The target is a metalloprotease from the TACK group, or possibly one domain of it: MVGYLVKAAPDGECFYSPLVLSLHGSPMHSPRVLRIGERELKSLVRKALSTPIEVCGLLLGRERGEVVEVVEVMEASNLASSPYLFEVNPEDVYRALKEAEKRGVDLVGIYHSHPAAPNPSSKDQEGMRRWPMTWLIISSLDGSVKAYRLSEEGLEEVKVEEV

The starting design is an 83-residue minibinder: MKIKKIIFAENPEENAIYQQFEEFLEYVKKGDKEYPKDFARLVNKFFIKLLRNYFFSKGEEEKFEERKKIYEKIFEEVLKELE

This is the structural model for those sequences.
Amino acid sequence: MVGYLVKAAPDGECFYSPLVLSLHGSPMHSPRVLRIGERELKSLVRKALSTPIEVCGLLLGRERGEVVEVVEVMEASNLASSPYLFEVNPEDVYRALKEAEKRGVDLVGIYHSHPAAPNPSSKDQEGMRRWPMTWLIISSLDGSVKAYRLSEEGLEEVKVEEV
Amino acid sequence: MKIKKIIFAENPEENAIYQQFEEFLEYVKKGDKEYPKDFARLVNKFFIKLLRNYFFSKGEEEKFEERKKIYEKIFEEVLKELE
Repeated sequence: MVGYLVKAAPDGECFYSPLVLSLHGSPMHSPRVLRIGERELKSLVRKALSTPIEVCGLLLGRERGEVVEVVEVMEASNLASSPYLFEVNPEDVYRALKEAEKRGVDLVGIYHSHPAAPNPSSKDQEGMRRWPMTWLIISSLDGSVKAYRLSEEGLEEVKVEEV
Repeated sequence: MKIKKIIFAENPEENAIYQQFEEFLEYVKKGDKEYPKDFARLVNKFFIKLLRNYFFSKGEEEKFEERKKIYEKIFEEVLKELE
């Protein structure tokens, strides 16, 4: 079934109301920075450079205003062993949610590597619609990293800060 | 199990959040998880947080509260089905 619930209209028509202009250009709590420890990031980059299979996983931490603070990185299974698969194993999500609760933090992001520049592919952007959070993308070619989020305004880069 | 028939999504981004929750609940129902209610509780908590962040980032706090109330009634029905 298409993933929309229709409004209960007597005519049976399905519609979205067009978004009336809101404060989209001035989101009050949109992340602009992803903050991650230098050791954690270097470890992710080394892993991405050392394997022919894309790595992926989940970022635990805190989102405070414009900053996503990463506290822990949890590697997830690559279900299809494909560099372009963005599907996350539900069991890995469950483990991450349990760990986040135990540590008093949240699931705040997703990371993965691919053998290209660290820009999201069209398949990555489809994944961002399903997982509307910050995505950290690592190039397995040269180890460069970028972070992104997808909103109704489009794809937005999030600054990566090493701490 | 399809729980999204009552929730009104105004755009694809809001709908994607509901689709994500449905996929997790289907996984819980198919699996022989030792604590299926605990899994569902954690997923529900995460879903509510995603929904909150979505609406608060747009300054639409009233819509979040409306959606949360509807969703919680649906979630209670889901919990009964996990028995």

The site combines a helical face of the target, bearing P90, V93, Y94 and L97, with a nonpolar loop stretch, W131 to M133. Charged target residues, including K98, E101, D106, R130 and E152, accompany these patches. The binder meets them with two helices, while its N-terminal loop touches the target's first few residues.

All structures and outcomes here come from computation, not measurement. Each step alters the parent sequence, meaning the best design so far.

Problem: Binder K5, in the N-terminal loop, rests against target L5. Would the K5L variant be predicted to bind less well than the parent sequence?

Solution: Yes, weaker binding is predicted. The leucine only grazes target V6, and the binder shifts, losing polar links to target Y94, E101 and D106. The local contacts do not explain these distant losses.

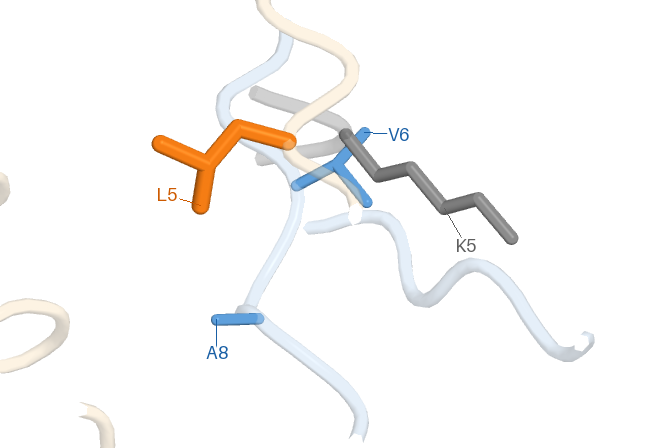
K5L near target V6 and A8, with the old binder overlaid on the new pose, the old side chain gray, the new one orange and target residues blue. The close-ups each come from a single predicted structure, whose polar contacts are dashed; the text counts only contacts that most of the models share.

Problem: Binder K5 touches target L5, and F39, in the binder's second helix, lies against target Y94. Is K5D+F39E predicted to bind more tightly or more loosely?

Solution: More loosely, by prediction. Binder E39 hydrogen-bonds to Y94 and pairs with target K98, but D5 has no stable partner, and binder D38, R41 and L42 each lose a contact. The new salt bridge seems insufficient compensation, though neither substitution can be blamed alone.

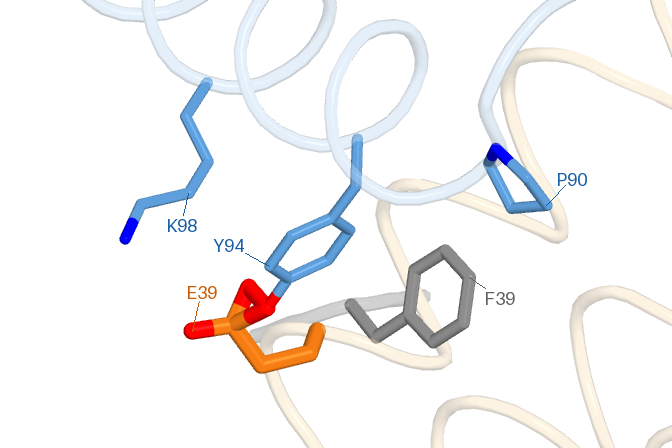
F39E beside target P90, Y94 and K98.

Problem: Binder Q20, in the first helix, hydrogen-bonds to the target's R130 backbone and touches its W131. True or false: with Q20E, predicted binding falls below that of the parent sequence.

Solution: False; it is predicted to bind about as well. Glutamate forms a salt bridge with R130 and a hydrogen bond with W131, perhaps just repaying the cost of partly burying a charge. The substitution is not kept.

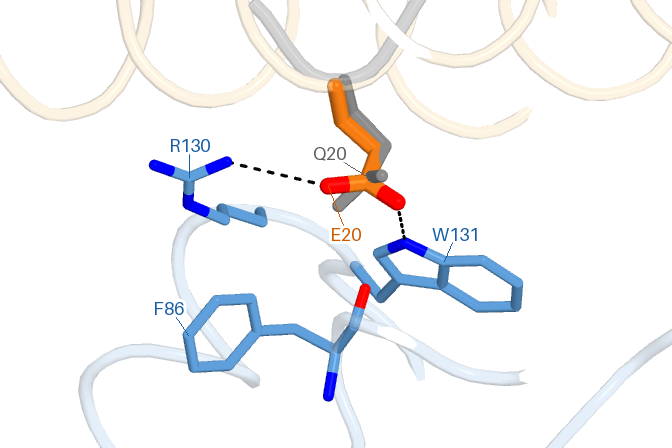
Q20E near target F86, R130 and W131, with the old binder overlaid on the new pose.

Problem: Binder F8 leans on target V6, and binder R41 forms a salt bridge with target E101. Would F8I+R41I leave predicted binding any different?

Solution: Yes, it is predicted to be weaker, and no reliable bound arrangement emerges. Isoleucine cannot pair with E101, a plausible cause, although this step alone cannot separate the substitutions.

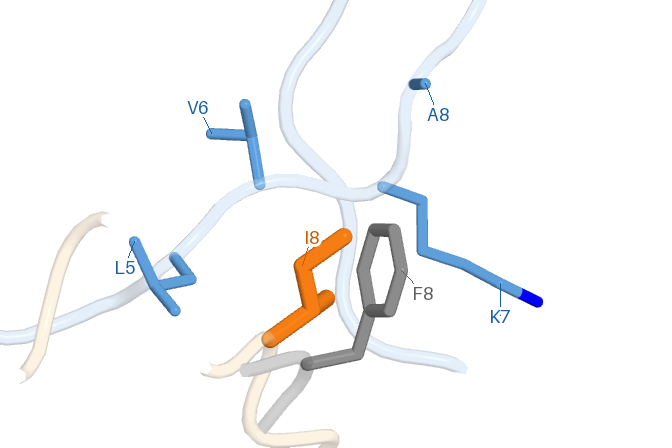
F8I near target L5, V6, K7 and A8, with the variant placed on the earlier pose.

Problem: Binder F24 sits against target V93 and W131, while binder D38 hydrogen-bonds to target Y94. Say we introduce F24H+D38Q: gain, loss or no real change?

Solution: A large predicted loss, with the binder's placement left uncertain. Histidine is smaller and more polar than phenylalanine and may suit this greasy patch poorly, but D38Q could also contribute.

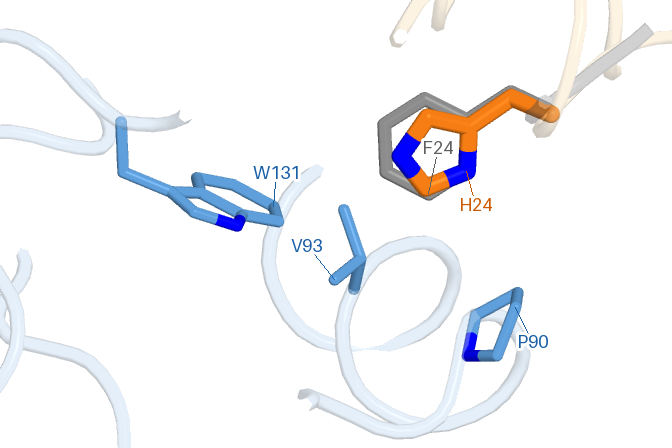
F24H near target P90, V93 and W131, with the variant placed on the earlier pose.

Problem: Binder R41 reaches from the second helix to target E101. Does R41N enhance predicted binding?

Solution: No, it reduces predicted binding. Asparagine makes no lasting target contact, probably because it lacks both the length and the positive charge that suit E101.

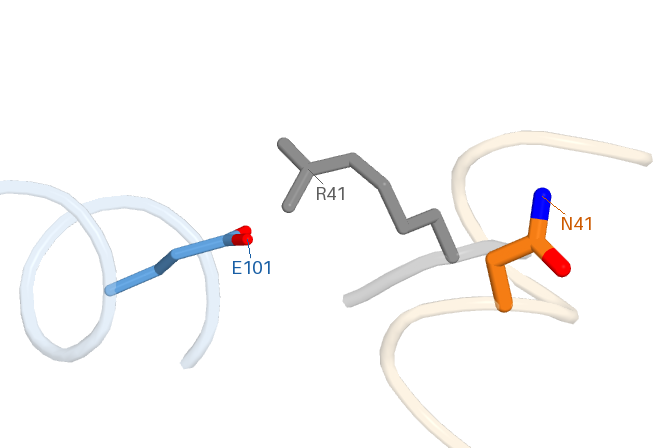
R41N and target E101.

Problem: F24Y adds a hydroxyl to the binder ring that meets target V93 and W131. Would weaker binding be expected?

Solution: No, comparable binding is expected. Tyrosine retains both contacts and adds target P90, suggesting that a large aromatic ring is what counts here. The parent sequence keeps F24.

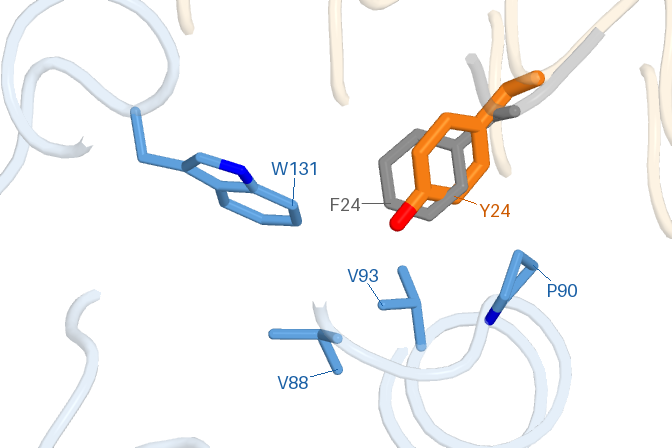
F24Y among target V88, P90, V93 and W131.

Problem: Binder L42 nestles among target Y94, L97, K98 and E101, whereas binder L50 only brushes target M133. Should L42G+L50A be expected to bind more tightly or more loosely?

Solution: Far more loosely, according to the prediction, which yields no dependable pose. Glycine removes a well-surrounded side chain and may destabilize the helix, although the share due to L50A is unknown.

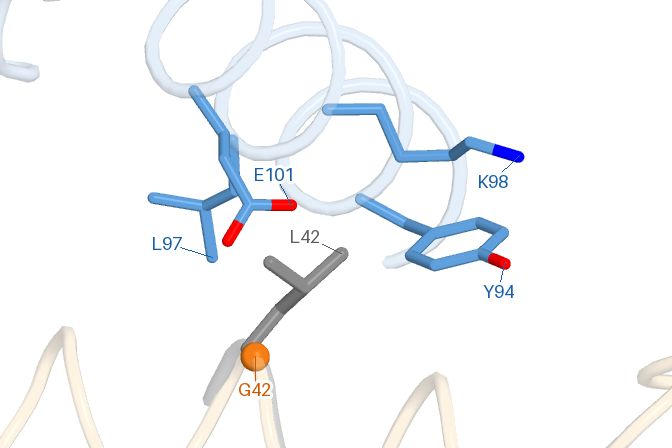
L42G facing target Y94, L97, K98 and E101, with the variant placed on the earlier pose.

Problem: Binder D38 hydrogen-bonds to target Y94. True or false: with D38E, the binder is no longer predicted to bind as well.

Solution: True, predicted binding weakens. Glutamate only skims target Y94 and K98, and binder R41 loses its salt bridge to target E101. Since the charge is unchanged, the extra methylene probably misplaces the carboxylate.

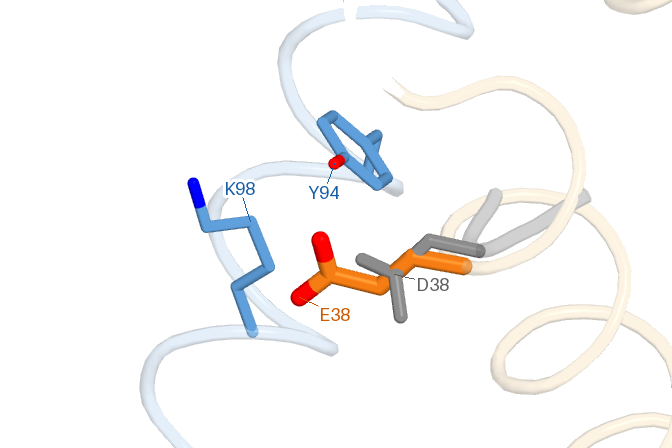
D38E beside target Y94 and K98.

Problem: Binder F8 contacts target V6 from the N-terminal loop. Would F8I alone make any difference to predicted binding?

Solution: Essentially none is predicted, and it is not kept. Isoleucine finds another nonpolar partner in target L5. This points to R41I, alone or in combination, as the likely trouble in F8I+R41I.

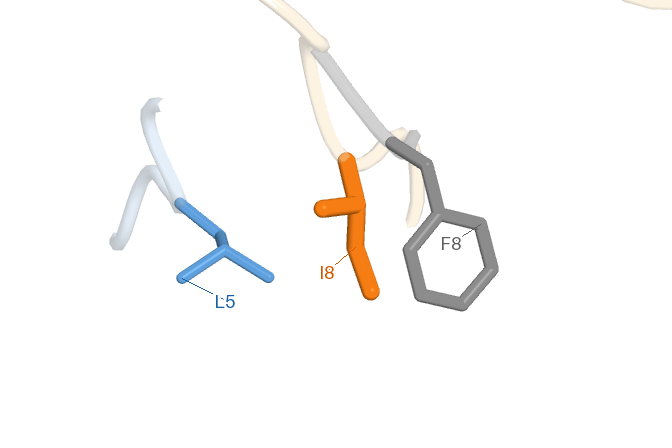
F8I and target L5, with the old binder overlaid on the new pose.

Problem: Binder K5 lies against target L5, and binder N11 scarcely reaches target Y16. Suppose we make K5R+N11D: gain, loss or no real change?

Solution: A predicted loss. Arginine makes only glancing contact with target Y4, and aspartate holds no partner. Every replacement of binder K5 so far has lost the L5 contact, which may matter, but N11D clouds the inference.

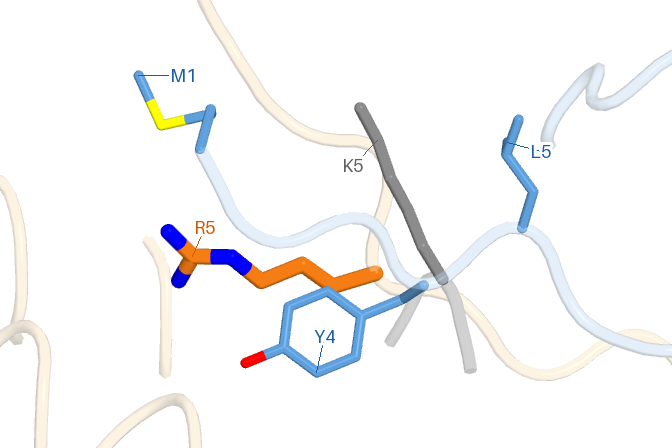
K5R near target M1, Y4 and L5.

Problem: Binder L42 fits among target Y94, L97, K98 and E101. Does L42I, an exchange of isomers, enhance predicted binding?

Solution: No, predicted binding drops. Isoleucine keeps the other partners but loses E101, which also parts from binder R41. Branching nearer the backbone apparently fits less well, despite similar size and hydrophobicity.

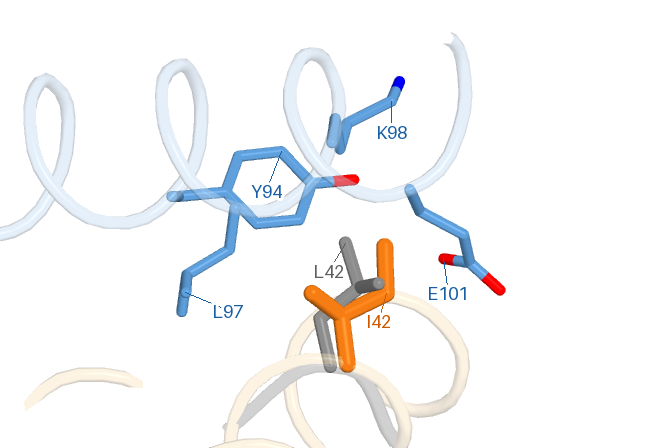
L42I among target Y94, L97, K98 and E101, with the old binder overlaid on the new pose.

Problem: L42A trims that same binder leucine, seated on the target helix, to a methyl group. Would poorer binding be expected than for the parent sequence?

Solution: Yes, much weaker binding is predicted, with no trustworthy placement. Alanine favors helices, so missing nonpolar bulk is a likelier cause than backbone flexibility.

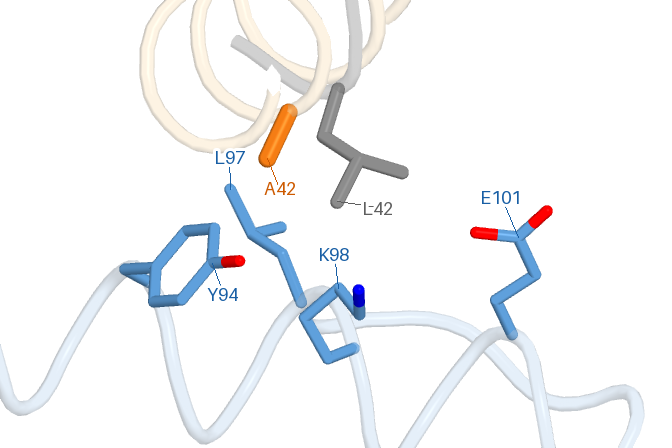
L42A facing target Y94, L97, K98 and E101, with the variant placed on the earlier pose.

Problem: Binder E13, in the first helix, just grazes target R129. Is E13M predicted to bind more tightly or more loosely?

Solution: Far more tightly, by prediction, and E13M enters the parent sequence. Methionine lies against target R129, S151 and E152, while binder Q19 gains a hydrogen bond to target R130. A flexible, neutral chain probably fills this spot without the repulsion glutamate could feel from E152.

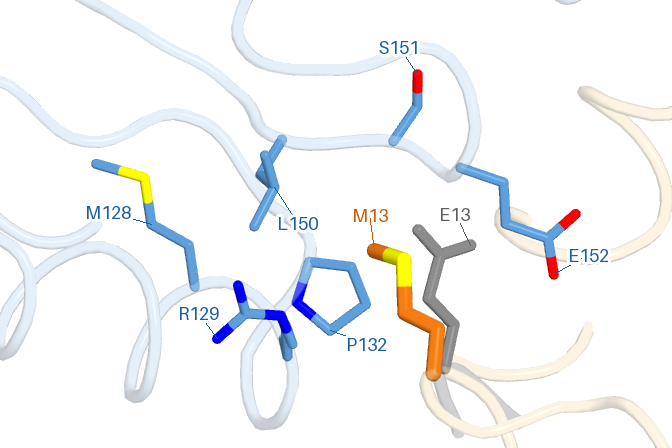
E13M amid target R129, P132, L150, S151 and E152.

Problem: In the new parent sequence, binder Y54 rests on target E152 and hydrogen-bonds to it. True or false: Y54K lowers predicted binding.

Solution: True, and the predicted drop is large. Despite its charge, lysine meets target P132 and its backbone instead of E152. The binder shifts, and its Q19 and Q20 lose hydrogen bonds to target R130 and W131, respectively. The rigid tyrosine may help hold the binder in register.

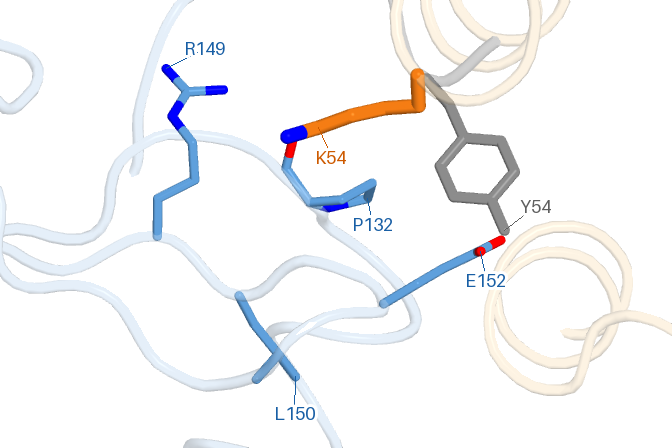
Y54K near target P132, R149, L150 and E152.

Problem: Binder Q20 now touches target R130 and hydrogen-bonds to target W131, while binder E23 forms a salt bridge with R130. Would Q20M+E23D change predicted binding?

Solution: Yes, it is predicted to weaken. Methionine touches W131 without the hydrogen bond, and the shorter acid meets target F86 instead of R130. Binder M13, A16 and Q19 also lose contacts. The polar network around R130 seems to unravel, though either substitution could be responsible.

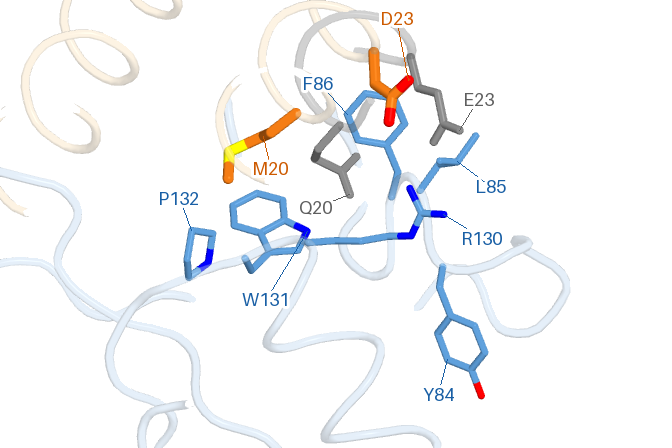
Q20M+E23D near target F86, R130, W131 and P132.

Problem: Binder A16 sits against target R129 and R130, and K33, in a binder loop, hardly touches target E91. Say we introduce A16G+K33M: gain, loss or no real change?

Solution: A predicted gain, and both are kept. Binder M33 settles onto target E91 and Y94, and binder Y35 joins it on Y94. Glycine makes little contact but may allow a closer approach, since binder I17 gains a backbone-to-backbone hydrogen bond with R129. These gains apparently outweigh losses such as binder Q19's hydrogen bond, but neither substitution earns separate credit.

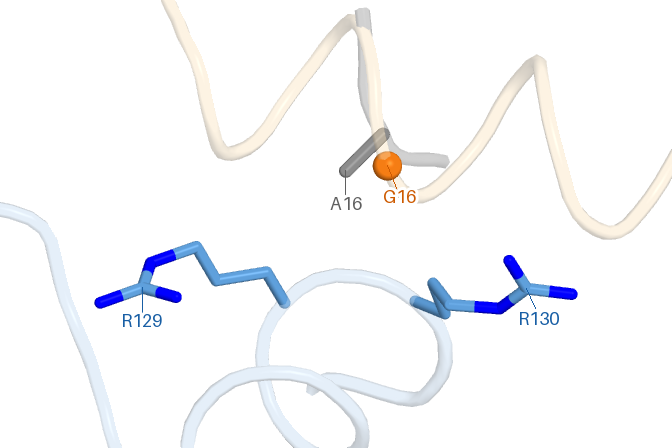
A16G beside target R129 and R130.

The best design overall carries E13M+A16G+K33M, has a confidently modelled interface and is predicted to bind far better than the start: MKIKKIIFAENPMENGIYQQFEEFLEYVKKGDMEYPKDFARLVNKFFIKLLRNYFFSKGEEEKFEERKKIYEKIFEEVLKELE

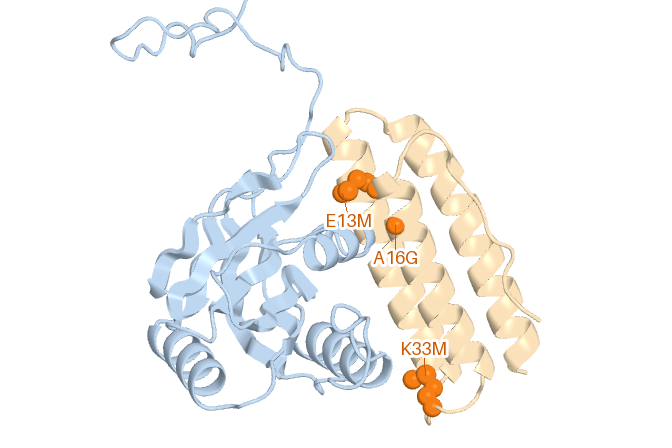
The final complex, with the target pale blue, the binder pale orange and side chains that differ from the start as orange spheres.

For this target, the predictions favor a closely fitted nonpolar center. That means leucine at binder position 42 against the target helix, and phenylalanine or tyrosine at binder position 24 against target V93 and W131. Binder F39 and F46 complete the modelled patch, though neither is varied alone.

Around it, they favor polar side chains with suitable reach: binder D38 for target Y94, R41 for target E101, Q20 and E23 for target R130 and W131, and Y54 for target E152. Methionine is favored at binder position 13, as is the pairing of G16 with M33, while binder position 8 tolerates isoleucine and position 20 glutamate.

The predictions argue against shrinking or rebranching binder L42, lengthening D38, swapping R41 for a short neutral residue, or replacing K5. They also caution against trading a well-seated aromatic residue for a charge simply because an opposite charge lies nearby on the target.